# Substitutions in an antibody Fv modelled against a DUF1667 domain

An arginine projecting from a helix lay at the heart of the site studied here, on a DUF1667 domain-containing protein from Eubacteriales. Both heavy- and light-chain loops of an antibody Fv gathered around that helix and its neighbouring loops.

Target sequence: MKKEMVCISCPMGCHLTVEGEGDNWTVTGNNCKNGERYGIQEMTDPRRILPTTVVIKGAMISRLPVKTAQEIPKGKLFDAMDALSKVVVNAPVKVGDVVLKDVCGTGIDVIATKTMPAV

Starting Fv: VH: QVQLQESGPGLVKPSETLSVTCTVSGGSIKKRPLLLGWIRQPPGKGLEWIGSILYGGSPHYNPSLKSRVTISVDTSKNQFSLKLSSVTAADTAVYYCARMWEYLGPYDDGPSTRVEYHWGQGTLVTVSS VL: DIQMTQSPSTLSASVGDSVTITCRASQSIFSMLAWYQQKPGKAPKLLIYKASTLHSGVPSRFSGSGSGTEFTLTISSLQPDDFATYYCQQEFSYPDTFGQGTKLEIK

This is the structural model for those sequences.
Amino acid sequence: MKKEMVCISCPMGCHLTVEGEGDNWTVTGNNCKNGERYGIQEMTDPRRILPTTVVIKGAMISRLPVKTAQEIPKGKLFDAMDALSKVVVNAPVKVGDVVLKDVCGTGIDVIATKTMPAV
Amino acid sequence: QVQLQESGPGLVKPSETLSVTCTVSGGSIKKRPLLLGWIRQPPGKGLEWIGSILYGGSPHYNPSLKSRVTISVDTSKNQFSLKLSSVTAADTAVYYCARMWEYLGPYDDGPSTRVEYHWGQGTLVTVSS
Amino acid sequence: DIQMTQSPSTLSASVGDSVTITCRASQSIFSMLAWYQQKPGKAPKLLIYKASTLHSGVPSRFSGSGSGTEFTLTISSLQPDDFATYYCQQEFSYPDTFGQGTKLEIK
């Protein structure tokens, strides 16, 4: 497998080529050791912040925008969306409030991204 | 709680091969991209990086040692090892293993809580007749 | 190879003082520098990474600054527990290299 990407973890913005399979990867195009680590990270343990909504009761609108507090494994995104589809919170809510703790066993909480007063 | 423990021979004769094994408990060594490293410190001296291996990547060795150094990983035992061939008295040191994981995000982002750094307690290896 | 030069080699100070230890890289390492504390007979302990980020559990009297080639570790309001040897390490490129160490002696 071969993939090209831009390293975002280095001020140089190197264009990387990552090639290999399983437990054996080669990174080229990096000017610092972070490029090697970033390339392998994206091929082997890709992570994403998951922005979505949950049900809220007692607010002006019925959906509360939320996000994972940190990046979660890309392979957990579907399971996290499923878990969050079952969450119901009650107004009021403030930005940063935890709406689901330790989503899908990741150790990462899901937090509100908008303050919603009770009505 | 991740813990690292070095296991080494204590005494090695000159010209032989020094071998040290790091056993990791409370955490996996298959967590990509995990950096597994070896550092040594001669008695009363400073720290010297020996080499490291990125799980899923290639090993890197200190150029001053690279023809004599091998780092290997045994994921079934949750261990990684150092071999240093053709040793002399200059190779007498405390040998430390280290395990570091950091999720790499954008370079200019603020402080991160995605950092794991662990060192073993070290094991003294003496090279003497 | 990137050479790391620490200054001073030995530093004497009293409890309550503020001290600064410097580390210079032979070429730019941006902010890819770590600081370690080591006490006799113990493994090094990470204090600061990415030049200025305080590692979890490290007292706030420790701080780091700098980028490029010049870096400082500052310890404000020295405590008796701060008696140790301090090392900088560049994390920019292989081979990893350490400064030669600074021994902090508290009177």

All structures and effects were computed, by comparing predicted interfaces, and none was measured. Antibody residues carry the prefix H: (heavy) or L: (light) and are numbered sequentially along each chain; target residues, such as that arginine, R37, have no prefix. Each design was made from and compared with the best so far, the incumbent.

## 1. H:Y107E + L:D96F

H:Y107 in CDR-H3 lay against S9, C10 and P11 and formed a backbone hydrogen bond with I8, while L:D96 in CDR-L3 made a salt bridge with K33. The pair was predicted to diminish binding greatly. No reliable pose emerged. Losing the partner for K33, the ring against the loop, or both could have been responsible.

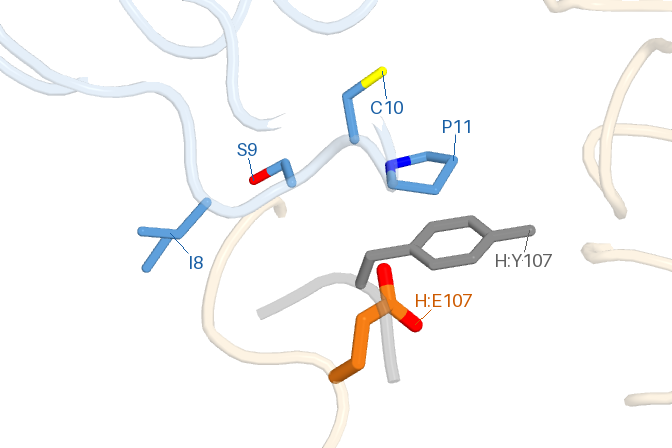
H:Y107E overlaid on the earlier pose near I8, S9, C10 and P11, with the old side chain gray, the new one orange and target residues blue. The close-ups each come from a single predicted structure, whose polar contacts are dashed; some don't hold up in repeat predictions, and the text doesn't count them.

## 2. H:G105E + L:Y94S

The backbone of H:G105 in CDR-H3 hydrogen-bonded to S9; L:Y94 in CDR-L3 touched K33 and hydrogen-bonded to E36. This design was expected to bind far more weakly, and its placement was uncertain. Glutamate may have crowded a turn suited to glycine, though the shortening at L:94 could also have contributed.

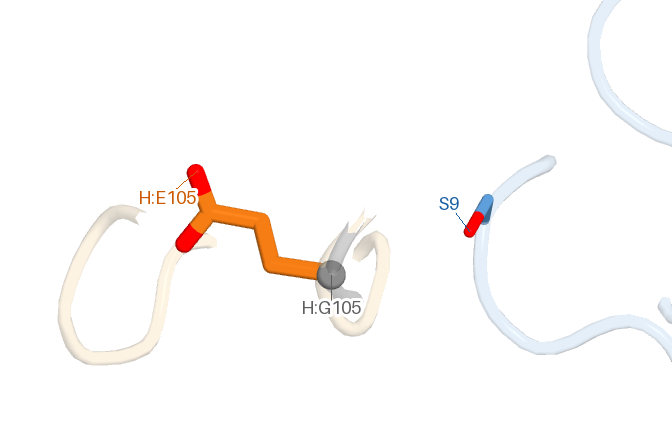
H:G105E and target residue S9.

## 3. H:R32P + H:T113S

H:R32 in CDR-H1 only grazed D45, as H:T113 in CDR-H3 did Q70. Together the substitutions were expected to enhance affinity, and the design became the incumbent. H:P32 rested on T44, neighbouring H:P33 reached R37, and H:R114 hydrogen-bonded to Q70, while H:S113 made no lasting contact. Proline may have steadied CDR-H1 against the helix, but its effect was not isolated.

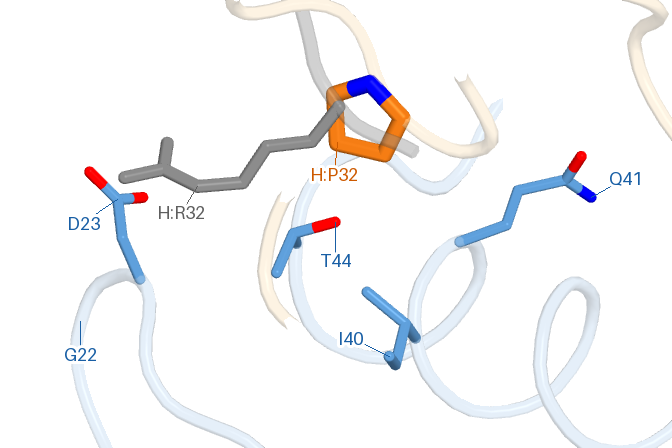
H:R32P with G22, D23, I40, Q41 and T44.

## 4. H:L54I + H:Y103R + L:S93R

H:L54 in CDR-H2 covered E36, R37 and I40. H:Y103 in CDR-H3 lay against Q41, R47 and E71, hydrogen-bonding to Q41, E42 and the R47 backbone, and L:S93 in CDR-L3 brushed K33. The combination was predicted to be neutral, so the incumbent stayed.

Isoleucine preserved the leucine's contacts, and L:R93 bonded to the N31 backbone. H:R103 formed salt bridges with E42, D45 and E71 but also approached R47 and R48, where repulsion may have cancelled the gain.

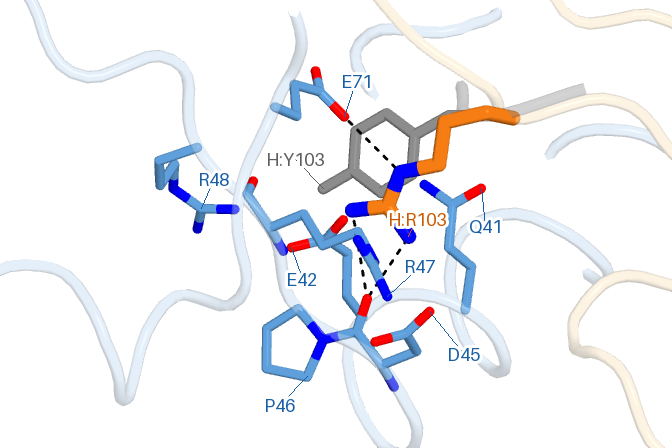
H:Y103R among Q41, E42, D45, P46, R47, R48 and E71.

## 5. H:P33Y + H:W101F

H:P33 sat against R37 and Q41, with a backbone hydrogen bond to R37, which H:W101 in CDR-H3 touched only lightly. These changes were expected to hurt. H:Y33 retained Q41 alone, H:F101 had no stable contact, and packing loosened at D23 and Y38. The bulky tyrosine may have disturbed the fit along the helix, or the tryptophan may have supported CDR-H3.

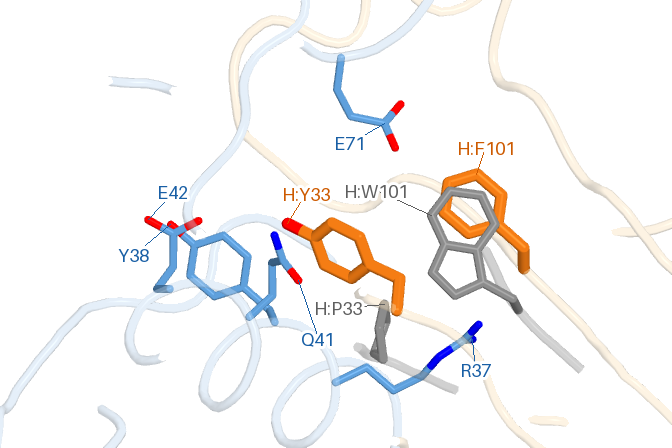
H:P33Y and H:W101F with R37, Y38, Q41, E42 and E71.

## 6. H:P33I + H:Y55F + H:G56S

H:P33 contacted R37 and Q41. In CDR-H2, H:Y55 touched and hydrogen-bonded to D23, and H:G56 paired its backbone with that of W25. Predicted affinity was essentially unchanged, and the design was not retained.

H:I33 spanned R37, I40 and Q41, suggesting that an aliphatic side chain could fit here. H:F55 lost the hydrogen bond but stayed against D23, and H:S56 kept the W25 pairing, which needs no particular side-chain group.

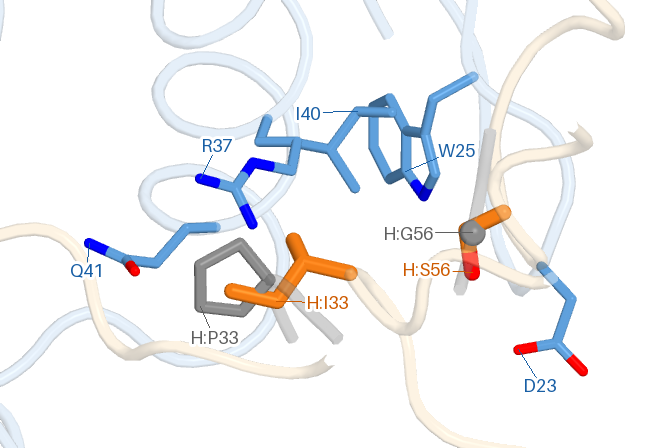
H:P33I and H:G56S with D23, W25, R37, I40 and Q41.

## 7. H:L54E + L:Y94E

H:L54 lay across E36, R37 and I40, while L:Y94 now contacted only K33. The two glutamates were predicted to be deleterious. H:E54 bonded to the R37 backbone but lost I40 and came close to E36; L:E94 touched K33 without a salt bridge. Trading hydrophobic contact for a charge beside another acid was a plausible cause.

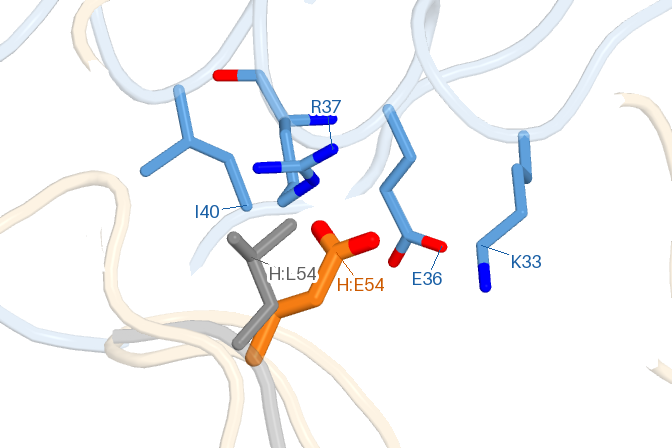
H:L54E with K33, E36, R37 and I40.

## 8. H:P32R + H:P59T

H:P32 rested on T44, and H:P59 in CDR-H2 had no persistent target contact. Restoring the arginine alongside the threonine was predicted to leave binding about the same. H:R32 kept T44 and formed a salt bridge with D23, H:T59 remained uninvolved, and H:S58 replaced H:H60 as a hydrogen-bond partner of E36. Proline at H:32 therefore seemed dispensable in this setting, although the incumbent kept it.

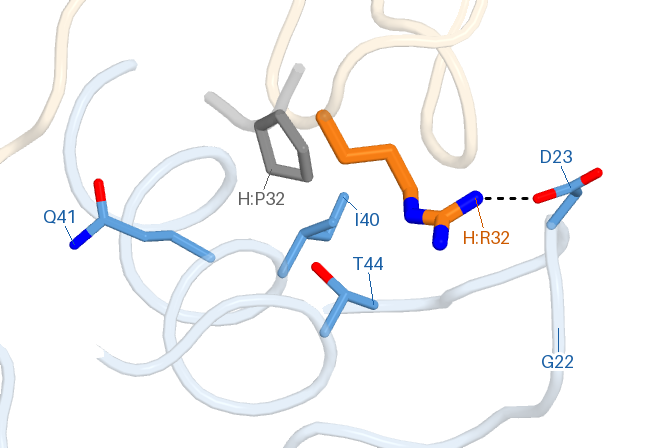
H:P32R with G22, D23, I40, Q41 and T44.

## 9. H:S58P + H:Y107E + L:Y94T

H:S58 in CDR-H2 skimmed E36, H:Y107 engaged the loop from I8 to P11, and L:Y94 touched K33. No appreciable change in affinity was expected, and the incumbent stood.

H:P58 stayed peripheral and L:T94 kept K33, but H:E107 disengaged and H:G105 lost its bond to S9. The contacts did not explain why this was tolerated. The result did point toward L:D96F as the likelier liability in design 1, although the backgrounds differed.

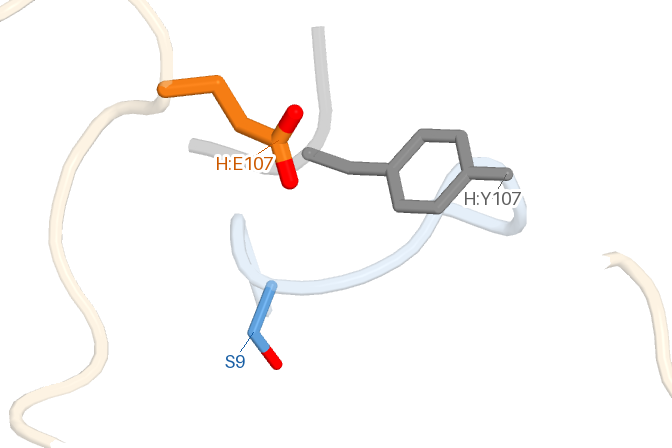
H:Y107E near S9, with the old binder overlaid on the new pose.

## 10. H:M100H + H:R114E + L:H55Y

In CDR-H3, H:M100 grazed R37, and H:R114 touched and hydrogen-bonded to Q70. L:H55 in CDR-L2 had no regular contact with the target. This design was predicted to bind far more tightly and became the incumbent.

H:E114 formed a salt bridge with R47. H:S113 gained a hydrogen bond to E71, H:Y103 gained one to the D45 backbone, and H:P33 reached I40. Since H:H100 remained marginal and L:Y55 out of contact, the charge reversal opposite R47 was the most direct explanation, though it was not tested alone.

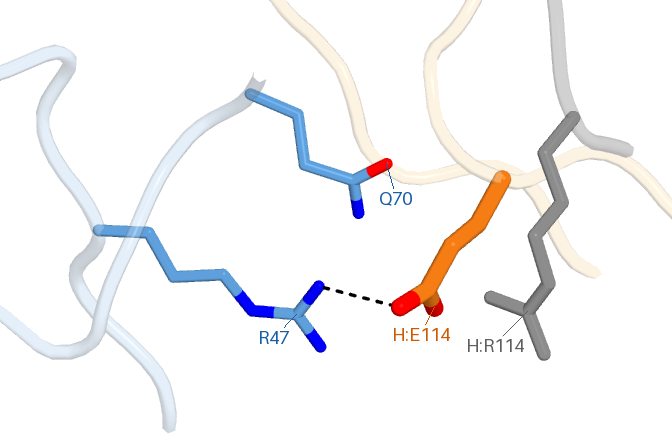
H:R114E with R47 and Q70, the old binder overlaid on the new pose.

## 11. H:Y103D + H:Y107N + H:S113G

H:Y103 contacted Q41, R47 and E71 and bonded to the D45 and R47 backbones. H:Y107 lay along I8 to P11, and H:S113 touched Q70 and bonded to E71. Replacing them was expected to reduce affinity sharply.

H:D103 bonded to Q41 and paired with R48, but H:N107 left its loop, H:G113 made no steady contact, and the bridge from H:E114 to R47 disappeared. CDR-H3 appeared to have shifted, giving up more than the new salt bridge supplied.

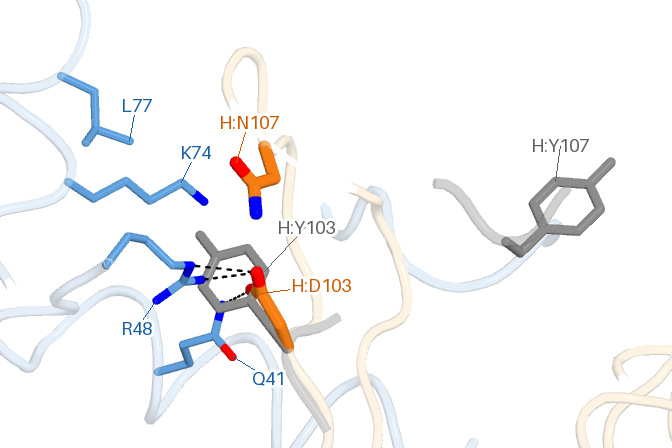
H:Y103D and H:Y107N with Q41, R48, K74 and L77, the old binder overlaid on the new pose.

## 12. H:L54F + H:L104F + L:Y94M

H:L104 in CDR-H3 nestled among S9, N34, R37 and Y38, its backbone bonded to Q41. H:L54 covered E36, R37 and I40, and L:Y94 touched K33. A large loss of binding was predicted.

H:F54 and L:M94 kept their predecessors' contacts. H:F104 lost Y38, while H:Y107 slipped from C10, and H:Y103 and H:S113 lost interactions with E71. A ring too large for the leucine's niche may have displaced CDR-H3.

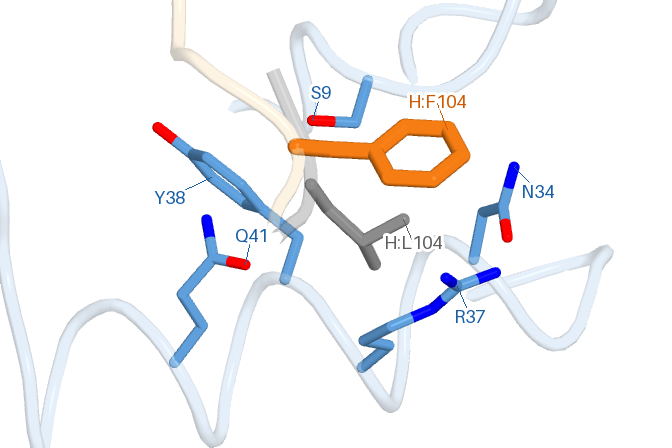
H:L104F with S9, N34, R37, Y38 and Q41.

## 13. H:L104F + H:Y107S

H:L104 occupied that same niche between loop and helix, with H:Y107 alongside I8 to P11. This pair was predicted to be strongly deleterious. H:F104 kept all the leucine's partners, but H:S107 disengaged, H:G105 lost S9, and H:P106 lost I8. Because design 9 had tolerated losing the tyrosine, albeit in an earlier background, suspicion fell mainly on the phenylalanine shared with design 12.

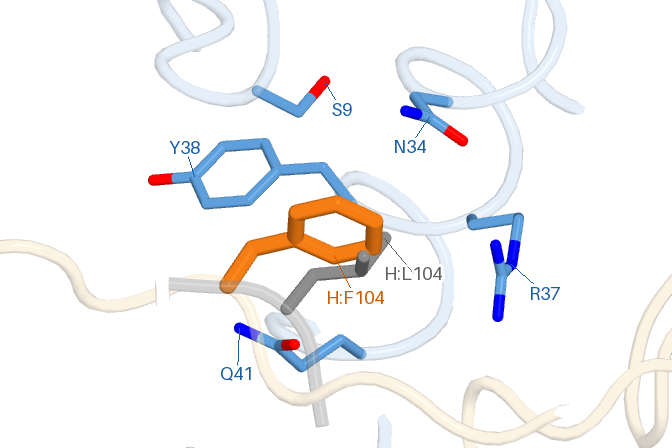
H:L104F among S9, N34, R37, Y38 and Q41.

## 14. H:H100F + H:Y103T

H:H100 lightly touched R37, whereas H:Y103 stretched across Q41, D45, R47 and E71. The design was expected to bind more weakly. H:F100 made no lasting contact, H:T103 kept only R47, and H:S113 lost its bond to E71; a new salt bridge from H:E102 to R37 apparently did not compensate. Reach at H:103 seemed to matter, since long arginine had been tolerated while designs with short aspartate or threonine fell behind.

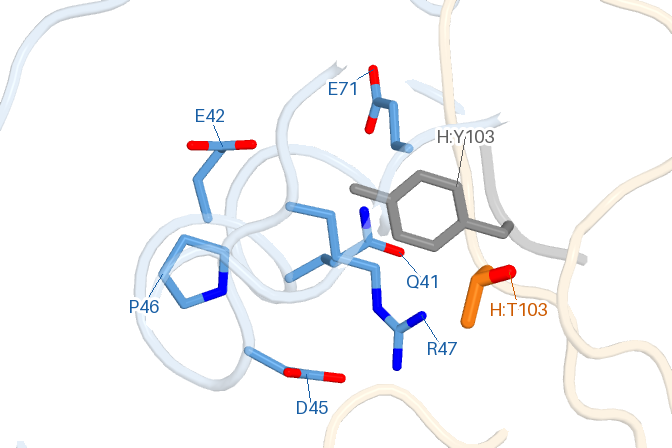
H:Y103T with Q41, E42, D45, P46, R47 and E71.

## 15. H:G57L + H:S113K

H:G57 in CDR-H2 just reached W25, E36 and I40, and H:S113 engaged Q70 and E71. The substitutions were predicted to diminish binding severely. H:L57 pressed against W25, V27, E36 and I40, while H:P33 lost I40, and H:K113 found no stable partner despite the acidic E71. Leucine may have wedged the surfaces apart, or losing the serine's hydrogen bond may have dominated.

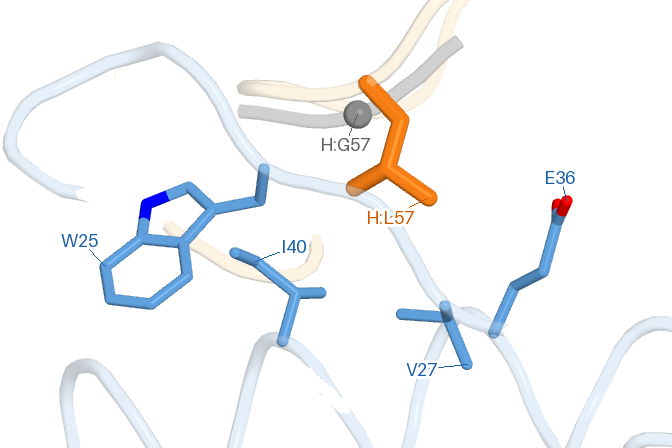
H:G57L with W25, V27, E36 and I40.

## 16. H:S113E + L:M32A

H:S113 lay beside Q70 and bonded to E71, and L:M32 in CDR-L1 rested against C10. These substitutions were expected to hurt considerably. Neither new residue held a target contact, and H:Y103 lost its bond to the D45 backbone. Glutamate was probably ill suited beside E71, and alanine too short to reach C10; their contributions could not be separated.

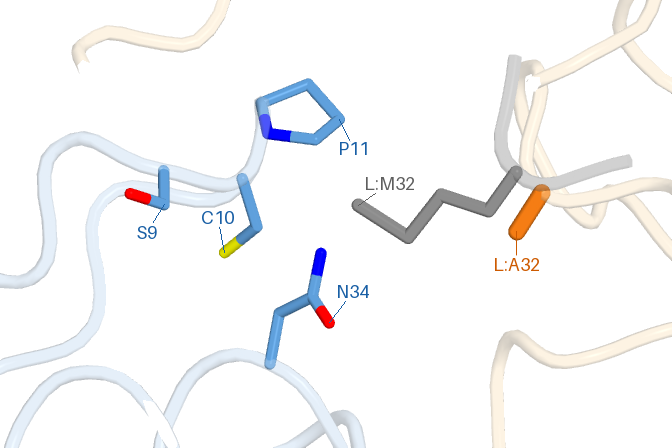
L:M32A with S9, C10, P11 and N34.

## The best design and the target's preferences

Design 10 was the best overall, carrying H:R32P + H:M100H + H:T113S + H:R114E + L:H55Y. It had a confidently modelled interface and was predicted to bind far more tightly than the starting Fv.

Final Fv: VH: QVQLQESGPGLVKPSETLSVTCTVSGGSIKKPPLLLGWIRQPPGKGLEWIGSILYGGSPHYNPSLKSRVTISVDTSKNQFSLKLSSVTAADTAVYYCARHWEYLGPYDDGPSSEVEYHWGQGTLVTVSS VL: DIQMTQSPSTLSASVGDSVTITCRASQSIFSMLAWYQQKPGKAPKLLIYKASTLYSGVPSRFSGSGSGTEFTLTISSLQPDDFATYYCQQEFSYPDTFGQGTKLEIK

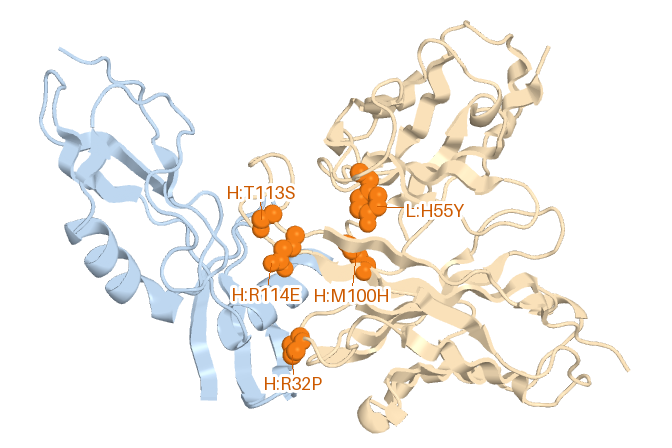
The final complex, with the target pale blue, the binder pale orange and side chains that differ from the start shown as orange spheres.

Along the helix, the predictions favoured moderately sized aliphatic residues: leucine at H:104, leucine or isoleucine at H:54, and proline or isoleucine at H:33. Near R47 and E71, they favoured a long side chain such as tyrosine at H:103, serine at H:113 and glutamate at H:114. The best design also kept aspartate at L:96 opposite K33, backbone pairing through H:G56 and L:F92, and H:Y107, L:F30 and L:M32 against the loop around C10.

Although every substitution was tested in combination, the predictions argued against aromatics at H:33 and H:104, short residues at H:103, acids beside E36 or E71, and removing the acid at L:96. They likewise favoured keeping glycine at H:57 and H:105. Added salt bridges or hydrophobic contacts offered no predicted gain when they brought like charges together or disturbed the surrounding fit.